# Nanobody variants against bleomycin resistance protein

Target, bleomycin resistance protein: MNLGSITPILRSFNEAQTREFYVDFLGFKVDWEHRFEPGMPLYLQVSRDGCVLHLTEHFGDCSPGGAVRIATDGLDEYHAQLTAKQYKHARPGIEAMPWGSREMSIKDPSGNRLTFVSTEDDA

Starting nanobody, numbered sequentially along the chain: QVQLQESGGGLVQAGGSLRLSCAASGRISDDFLFGWYRQAPGKEREFVATILLEHPTYYADSVKGRFTISRDNAKNTVYLQMNSLKPEDTAVYYCAAVDLRGRTSSYVREEDYDYWGQGTQVTVSS

Here is the predicted structure of the unmutated complex.
């Protein structure tokens, strides 16, 4: 028996800001989206490479203030891509943590924290 | 492909309860939307309930508060718990499913469902 990949469910309070952050800034794609009726809460699945996230406007799916750590190959390249976009609400940097990891932490517009953790060794 | 098989129908007295099951087999993923529809004799098929993944749900007004849809992804089974049944609930109940990936609309209507079960009869006597 093996546990598989996880799909975090994160709270979203504003569709336009969520799409700007995850799609336009972070470079995720929208795999699918759903509303039961016009004007009802949106549910999104977004992904990039092997990273799949759900973003929900439904209260009750999850609590606000989510946090995820995402294993990231090529963190320096990703950071350079994000810096080049000149996103107006954040300029995340890479920090060398005391325990030896290199990480880039960003808050999304709904208060979720995403931490991209380098999978590459620090010599 | 996906196959759906309903079970749990039967005869019940008004005010009683039944639990319908819809076992899904084949290439099922978490990206499937599931719904229940019903068709009474001489009437068009009508929406009952739908569930997104395991949590967000939506119900027809006529069943709201009495019926509960749920999904067990580990068993690939969707349930419809029907309480406080009325003679008006007498119908063949159908399970339906659609893969949300690749769809261009965020809304799913009856004609958008790709997979249907054969139905299970629910009869509510007065």

All structures and changes in binding were computed with a predictive model, and none was measured.

Round 1. Changing binder leucine 52 to lysine and tyrosine 58 to phenylalanine, both in CDR2, was predicted to be neutral, and the starting design remained the current lead. Leu52 had rested against target Trp32, His34, Phe36 and Tyr43, and Tyr58 against target Phe36, Glu37 and Met40. The variant docked differently, with Lys52 on target Phe59 and Phe58 on target Pro41, Glu57 and Phe59, so the tie did not show that the original site tolerated lysine.

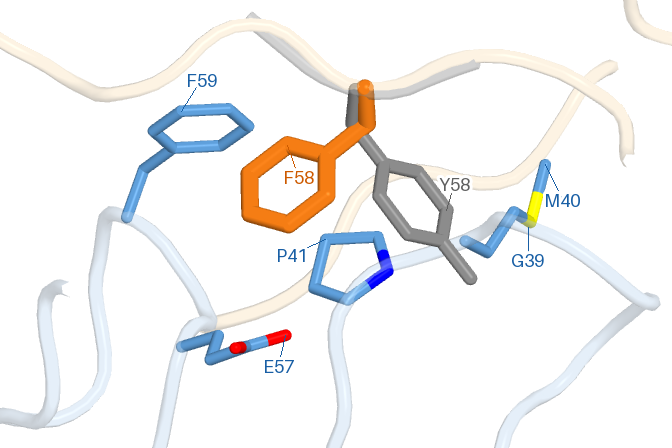
Tyrosine 58 (gray) to phenylalanine (orange) near target Pro41, Glu57 and Phe59 (blue), with the old binder laid onto the new pose. In every panel, a dashed line is a polar contact in that particular model; some don't hold up in repeat predictions, and the text doesn't count them.

Round 2. With aspartate 31 changed to threonine in CDR1 and tyrosine 58 to tryptophan, the binder ranked far lower. Its Asp31 had hydrogen-bonded to target Trp32, and its Tyr58 had lain along target Phe36, Glu37 and Met40. The variant could not be placed reliably, leaving the responsible edit unknown.

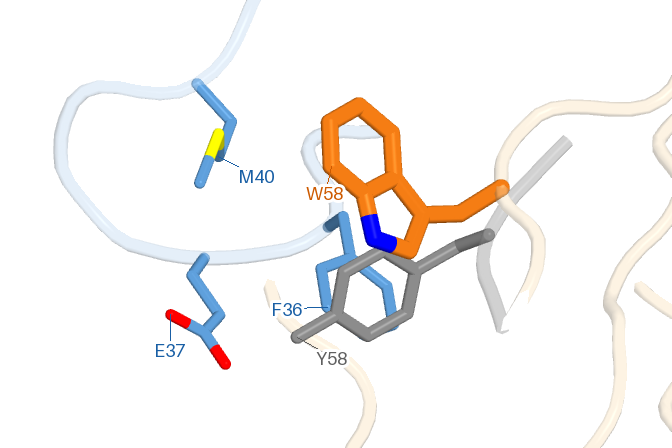
Tyrosine 58 to tryptophan, with target Phe36, Glu37 and Met40.

Round 3. A binder with aspartate 31 changed to serine and CDR3 arginine 101 to leucine came out ahead in the prediction and became the current lead. Ser31 stayed against target Trp32 without the hydrogen bond. Arg101 had only grazed target Asp31 and Trp32, whereas Leu101 settled against that aspartate. The hydrogen bond appeared dispensable, although the gain could not be assigned to either edit.

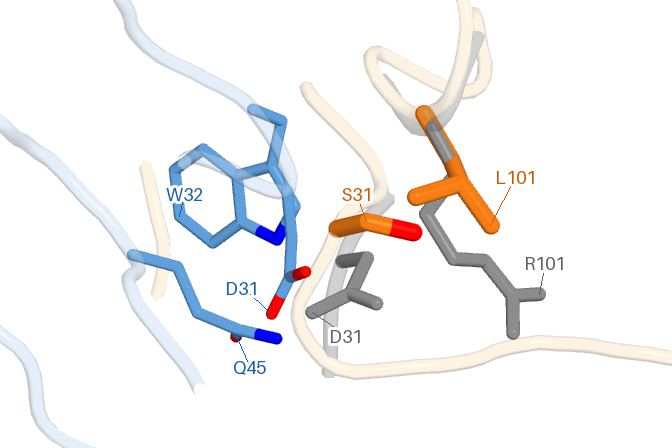
Binder aspartate 31 to serine and arginine 101 to leucine, with target Asp31, Trp32 and Gln45.

Round 4. Editing proline 56 to phenylalanine and threonine 57 to isoleucine in CDR2 was predicted to impair binding. Phe56 kept proline's contacts with target Tyr43, His58 and Asp61 but lost Phe36, and Ile57 lost threonine's marginal contact with the same ring. Binder Phe47 replaced Thr50 against target Phe36, and binder Ser106 gained a hydrogen bond to target Arg35. Binder Leu52 and Tyr58 parted from target Tyr43 and Glu37, respectively, suggesting that the added bulk disturbed neighbouring packing.

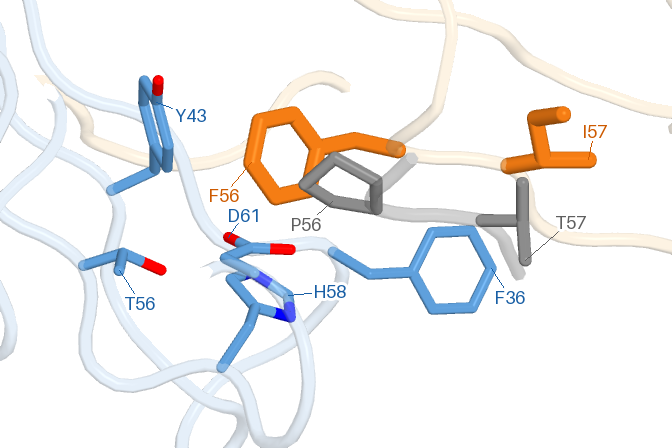
Proline 56 to phenylalanine and threonine 57 to isoleucine, with target Phe36, Tyr43, His58 and Asp61.

Round 5. The single binder edit of threonine 57 to tyrosine underperformed in silico. A glancing contact with target Phe36 gave way to an equally faint one with His58, while binder Pro56 lost target Phe36 and Asp61. The large ring probably unsettled its neighbour while adding little itself.

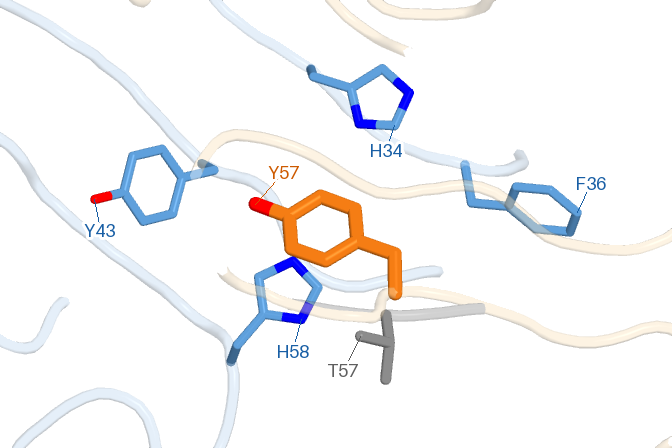
Threonine 57 to tyrosine, with target His34, Phe36, Tyr43 and His58.

Round 6. Changing histidine 55 to arginine in CDR2 and tyrosine 107 to valine in CDR3 was predicted to be beneficial, and both edits were carried forward. His55 had touched target Gly60 and hydrogen-bonded to Asp61, whereas Arg55 bonded to the Gly60 backbone. Val107 retained tyrosine's contacts with target Arg35, Glu37 and Pro38, and binder Arg109 gained a salt bridge with Glu37. Added positive charge may have suited these acidic target loops, but neither edit was tested alone.

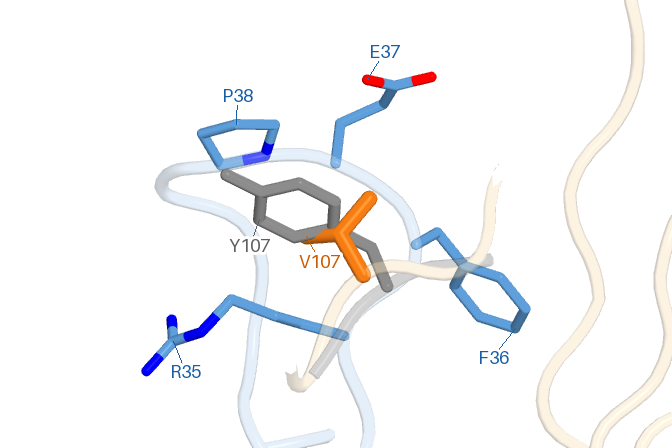
Tyrosine 107 to valine, with target Arg35, Glu37 and Pro38.

Round 7. Reverting leucine 101 to arginine while changing tyrosine 113 to phenylalanine left the binder ranked about level with the current lead, and neither edit was kept. Arg101 lay against target Trp32 instead of Asp31, and binder Ser106 gained a hydrogen bond to target Arg35. Neither ring at position 113 engaged the target consistently. Leucine therefore seemed inessential at position 101.

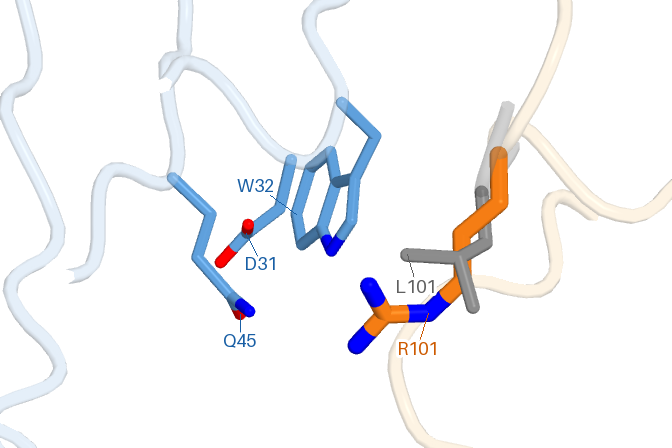
Leucine 101 to arginine, with target Asp31, Trp32 and Gln45.

Round 8. The binder edits of leucine 52 to valine and leucine 100 to aspartate were predicted to be strongly deleterious. Both leucines had covered target Trp32 and His34, with Leu52 also reaching target Tyr43. No dependable binding mode emerged. Shortening one side chain and charging the other plausibly stripped nonpolar cover from these aromatic strand residues.

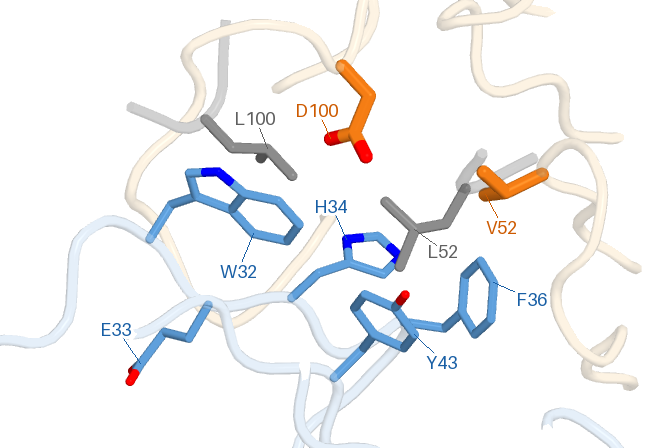
Leucine 52 to valine and leucine 100 to aspartate, with target Trp32, His34 and Tyr43.

Round 9. Changing binder leucine 52 to tryptophan and tyrosine 58 to phenylalanine gave a variant that came out far behind in the prediction. Its placement was too uncertain for new contacts to be read. Tryptophan may have been too large for leucine's place among target Trp32, His34 and Tyr43, although removing the Tyr58 hydroxyl could also have mattered.

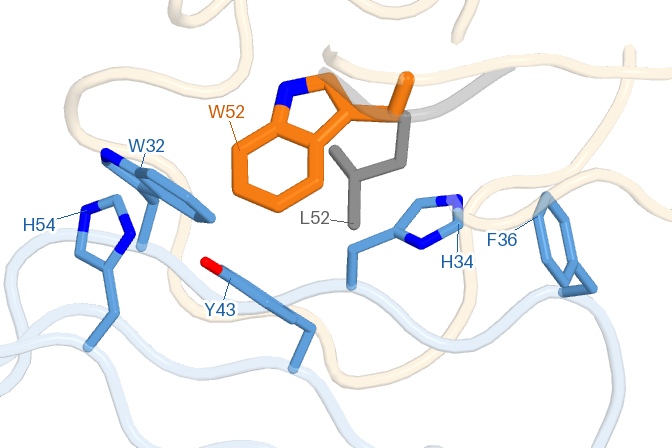
Leucine 52 to tryptophan, with target Trp32, His34, Phe36 and Tyr43.

Round 10. The binder ranked far lower in silico with leucine 52 changed to phenylalanine and arginine 55 to threonine. Phe52 met target Trp32, His34 and Tyr43 just as leucine had. The short Thr55 lost the hydrogen bond to target Gly60 and found no lasting partner, and binder Pro56 separated from target His58. Lost reach at position 55, a poorer fit of the rigid ring at 52, or both could explain the drop.

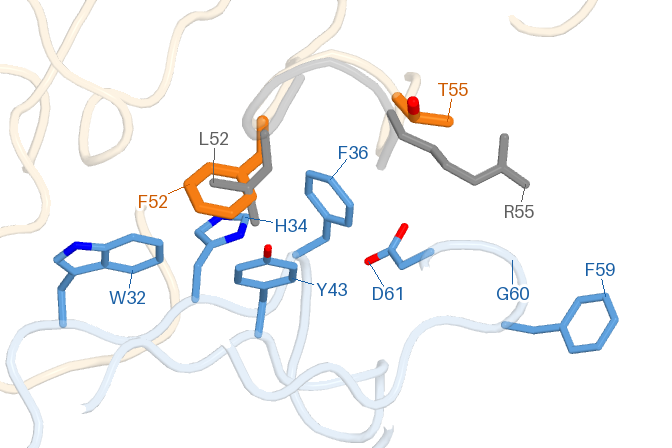
Leucine 52 to phenylalanine and arginine 55 to threonine, with target Trp32, His34, Tyr43 and Gly60.

Round 11. Editing leucine 52 to aspartate and CDR3 serine 106 to threonine was predicted to impair binding severely. Binder Ser106 had contacted target Glu33 and His34 and formed a backbone-to-backbone hydrogen bond with Arg35. The variant had no trustworthy docked position. Burying a carboxylate among the aromatic partners of Leu52 would probably be costly, but an effect of the branched threonine could not be excluded.

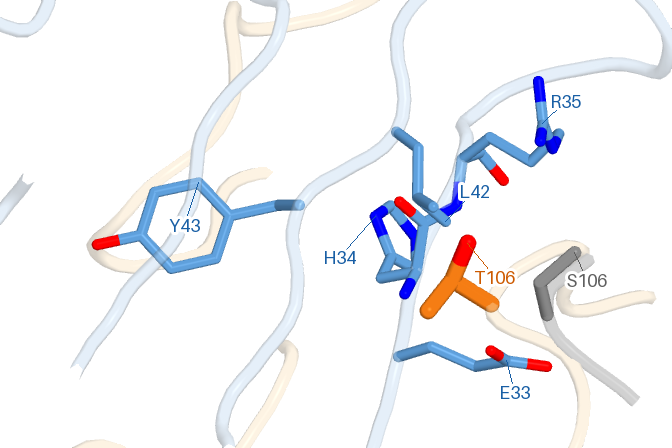
Serine 106 to threonine near target Glu33, His34 and Arg35, with the variant laid onto the earlier design's pose.

Round 12. Changing leucine 101 to isoleucine and valine 107 to leucine in CDR3 was predicted to be neutral, so the current lead stood. Position 101 shifted from target Asp31 to Trp32, while Leu107 kept valine's contacts with target Arg35, Glu37 and Pro38. Both sites appeared to accept modest changes in aliphatic shape.

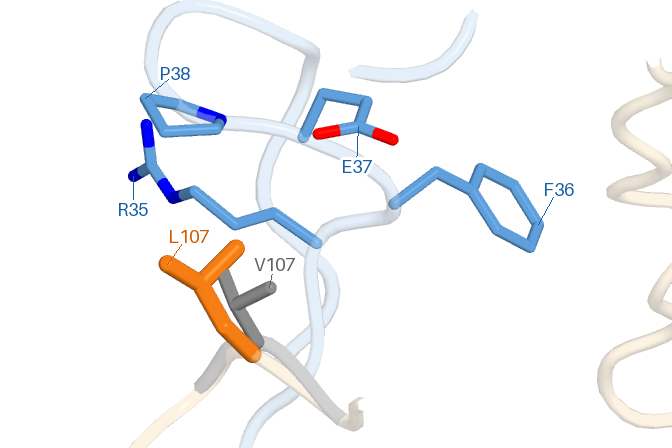
Valine 107 to leucine, with target Arg35, Glu37 and Pro38.

Round 13. Binder serine 106 to tyrosine, made alone, ranked lower. Tyr106 preserved the contacts with target Glu33 and His34 and the backbone hydrogen bond to Arg35. It also leaned on that arginine, which binder Val107 no longer touched. The ring may thus have displaced a useful neighbouring contact.

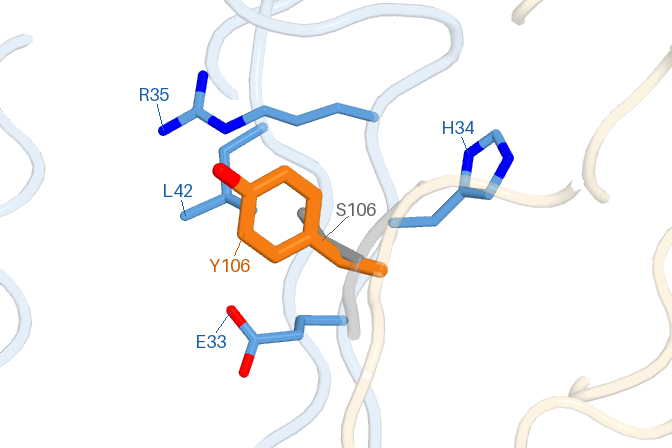
Serine 106 to tyrosine, with target Glu33, His34, Arg35 and Leu42.

Round 14. With proline 56 changed to leucine, the binder outperformed the current lead in silico by a wide margin and replaced it. Pro56 had contacted target Phe36 and His58, and Leu56 kept both while adding target Tyr43. Binder Arg55 left target Gly60 and hydrogen-bonded to Tyr43. Leucine probably fitted between these rings better than proline or the bulkier phenylalanine of round 4, and a freer backbone may have helped Arg55 reorient.

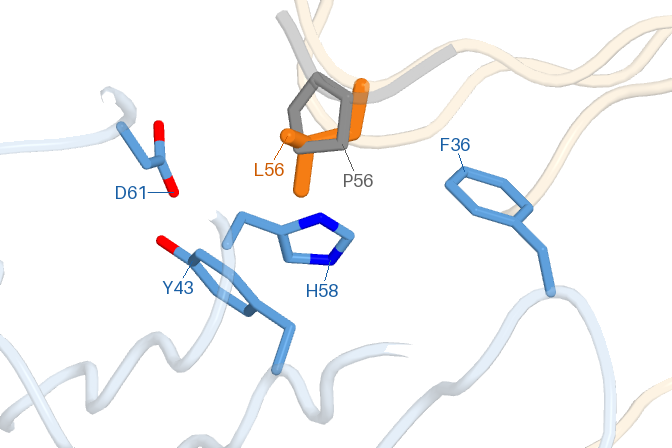
Proline 56 to leucine, with target Phe36, Tyr43, His58 and Asp61.

Round 15. Changing binder serine 31 to asparagine and arginine 55 to histidine was predicted to be deleterious. Asn31 added a hydrogen bond to target Trp32, and binder Leu53 gained contact with target His54. However, Arg55 had both hydrogen-bonded to target Tyr43 and formed a salt bridge with Asp61, whereas His55 offered only a hydrogen bond to that aspartate. Losing the long, charged side chain may have outweighed the additions, though the edits were not separated.

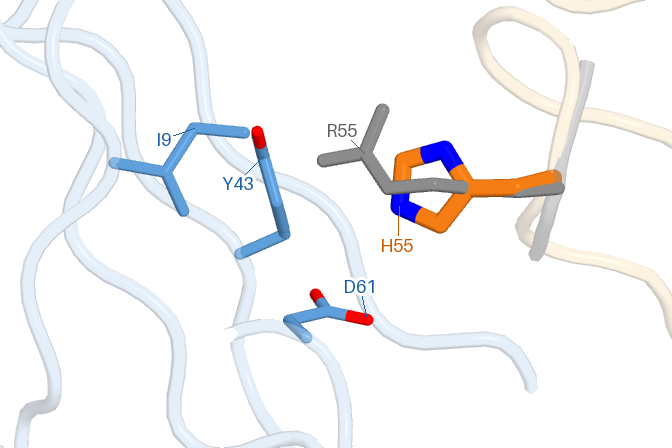
Arginine 55 to histidine, with target Ile9, Tyr43 and Asp61.

Round 16. The CDR2 edit of leucine 53 to glycine came out behind in the prediction. Leu53 had rested on target Tyr43, and Gly53 made no persistent contact. The loss of nonpolar packing was the likely cause, perhaps compounded by a more flexible loop.

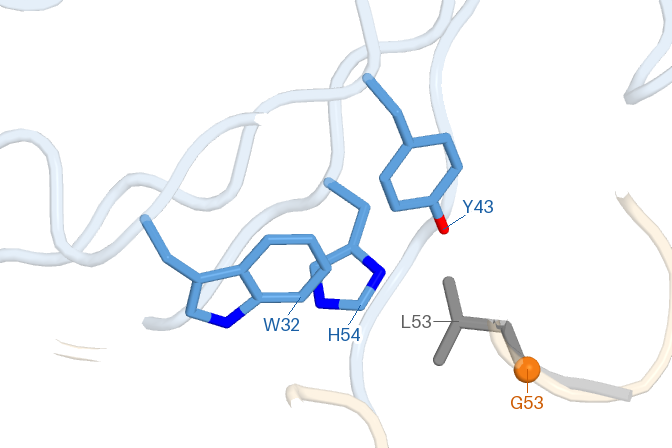
Leucine 53 to glycine, with target Trp32, Tyr43 and His54.

Round 17. When leucine 53 was changed to aspartate, the binder greatly underperformed the current lead in silico. Like glycine, Asp53 lost target Tyr43 and gained no stable partner. The larger drop suggested an additional penalty for placing negative charge beside this aromatic surface.

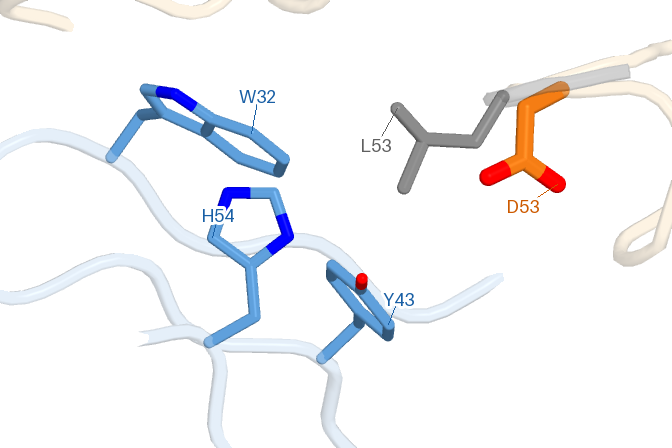
Leucine 53 to aspartate, with target Trp32, Tyr43 and His54.

The best design overall came from round 14 and ranked far higher than the start, with a confidently predicted interface. It carried aspartate 31 to serine, histidine 55 to arginine, proline 56 to leucine, arginine 101 to leucine and tyrosine 107 to valine.

Final nanobody: QVQLQESGGGLVQAGGSLRLSCAASGRISDSFLFGWYRQAPGKEREFVATILLERLTYYADSVKGRFTISRDNAKNTVYLQMNSLKPEDTAVYYCAAVDLLGRTSSVVREEDYDYWGQGTQVTVSS

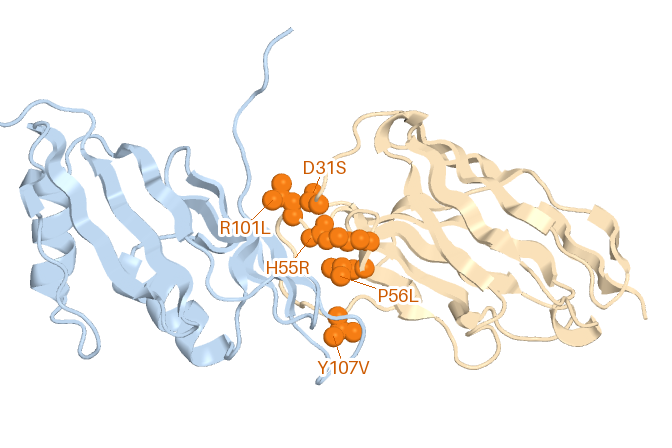
The final complex, with the target in pale blue, the binder in pale orange and side chains that differ from the start as orange spheres.

Taken together, the predictions favored medium-sized aliphatic side chains against the target's aromatic patch of Trp32, His34, Phe36 and Tyr43. Binder leucines 52, 53, 56 and 100 supplied these, with single edits supporting 53 and 56 and only paired edits supporting 52 and 100. Binder Ser31, Leu33, Thr50 and Tyr58 completed the cover. Around the patch, the favored designs paired binder Arg55 and Arg109 with target Asp61 and Glu37, respectively, and kept a small serine at 106, where the backbone bonded to target Arg35. Binder positions 101 and 107 were more permissive. The predictions argued against glycine and especially aspartate at 53, and against tyrosine at 57 or 106. Less conclusively, they also disfavored replacing Leu52, shortening Arg55, placing an aromatic ring at 56 or introducing negative charge at 100.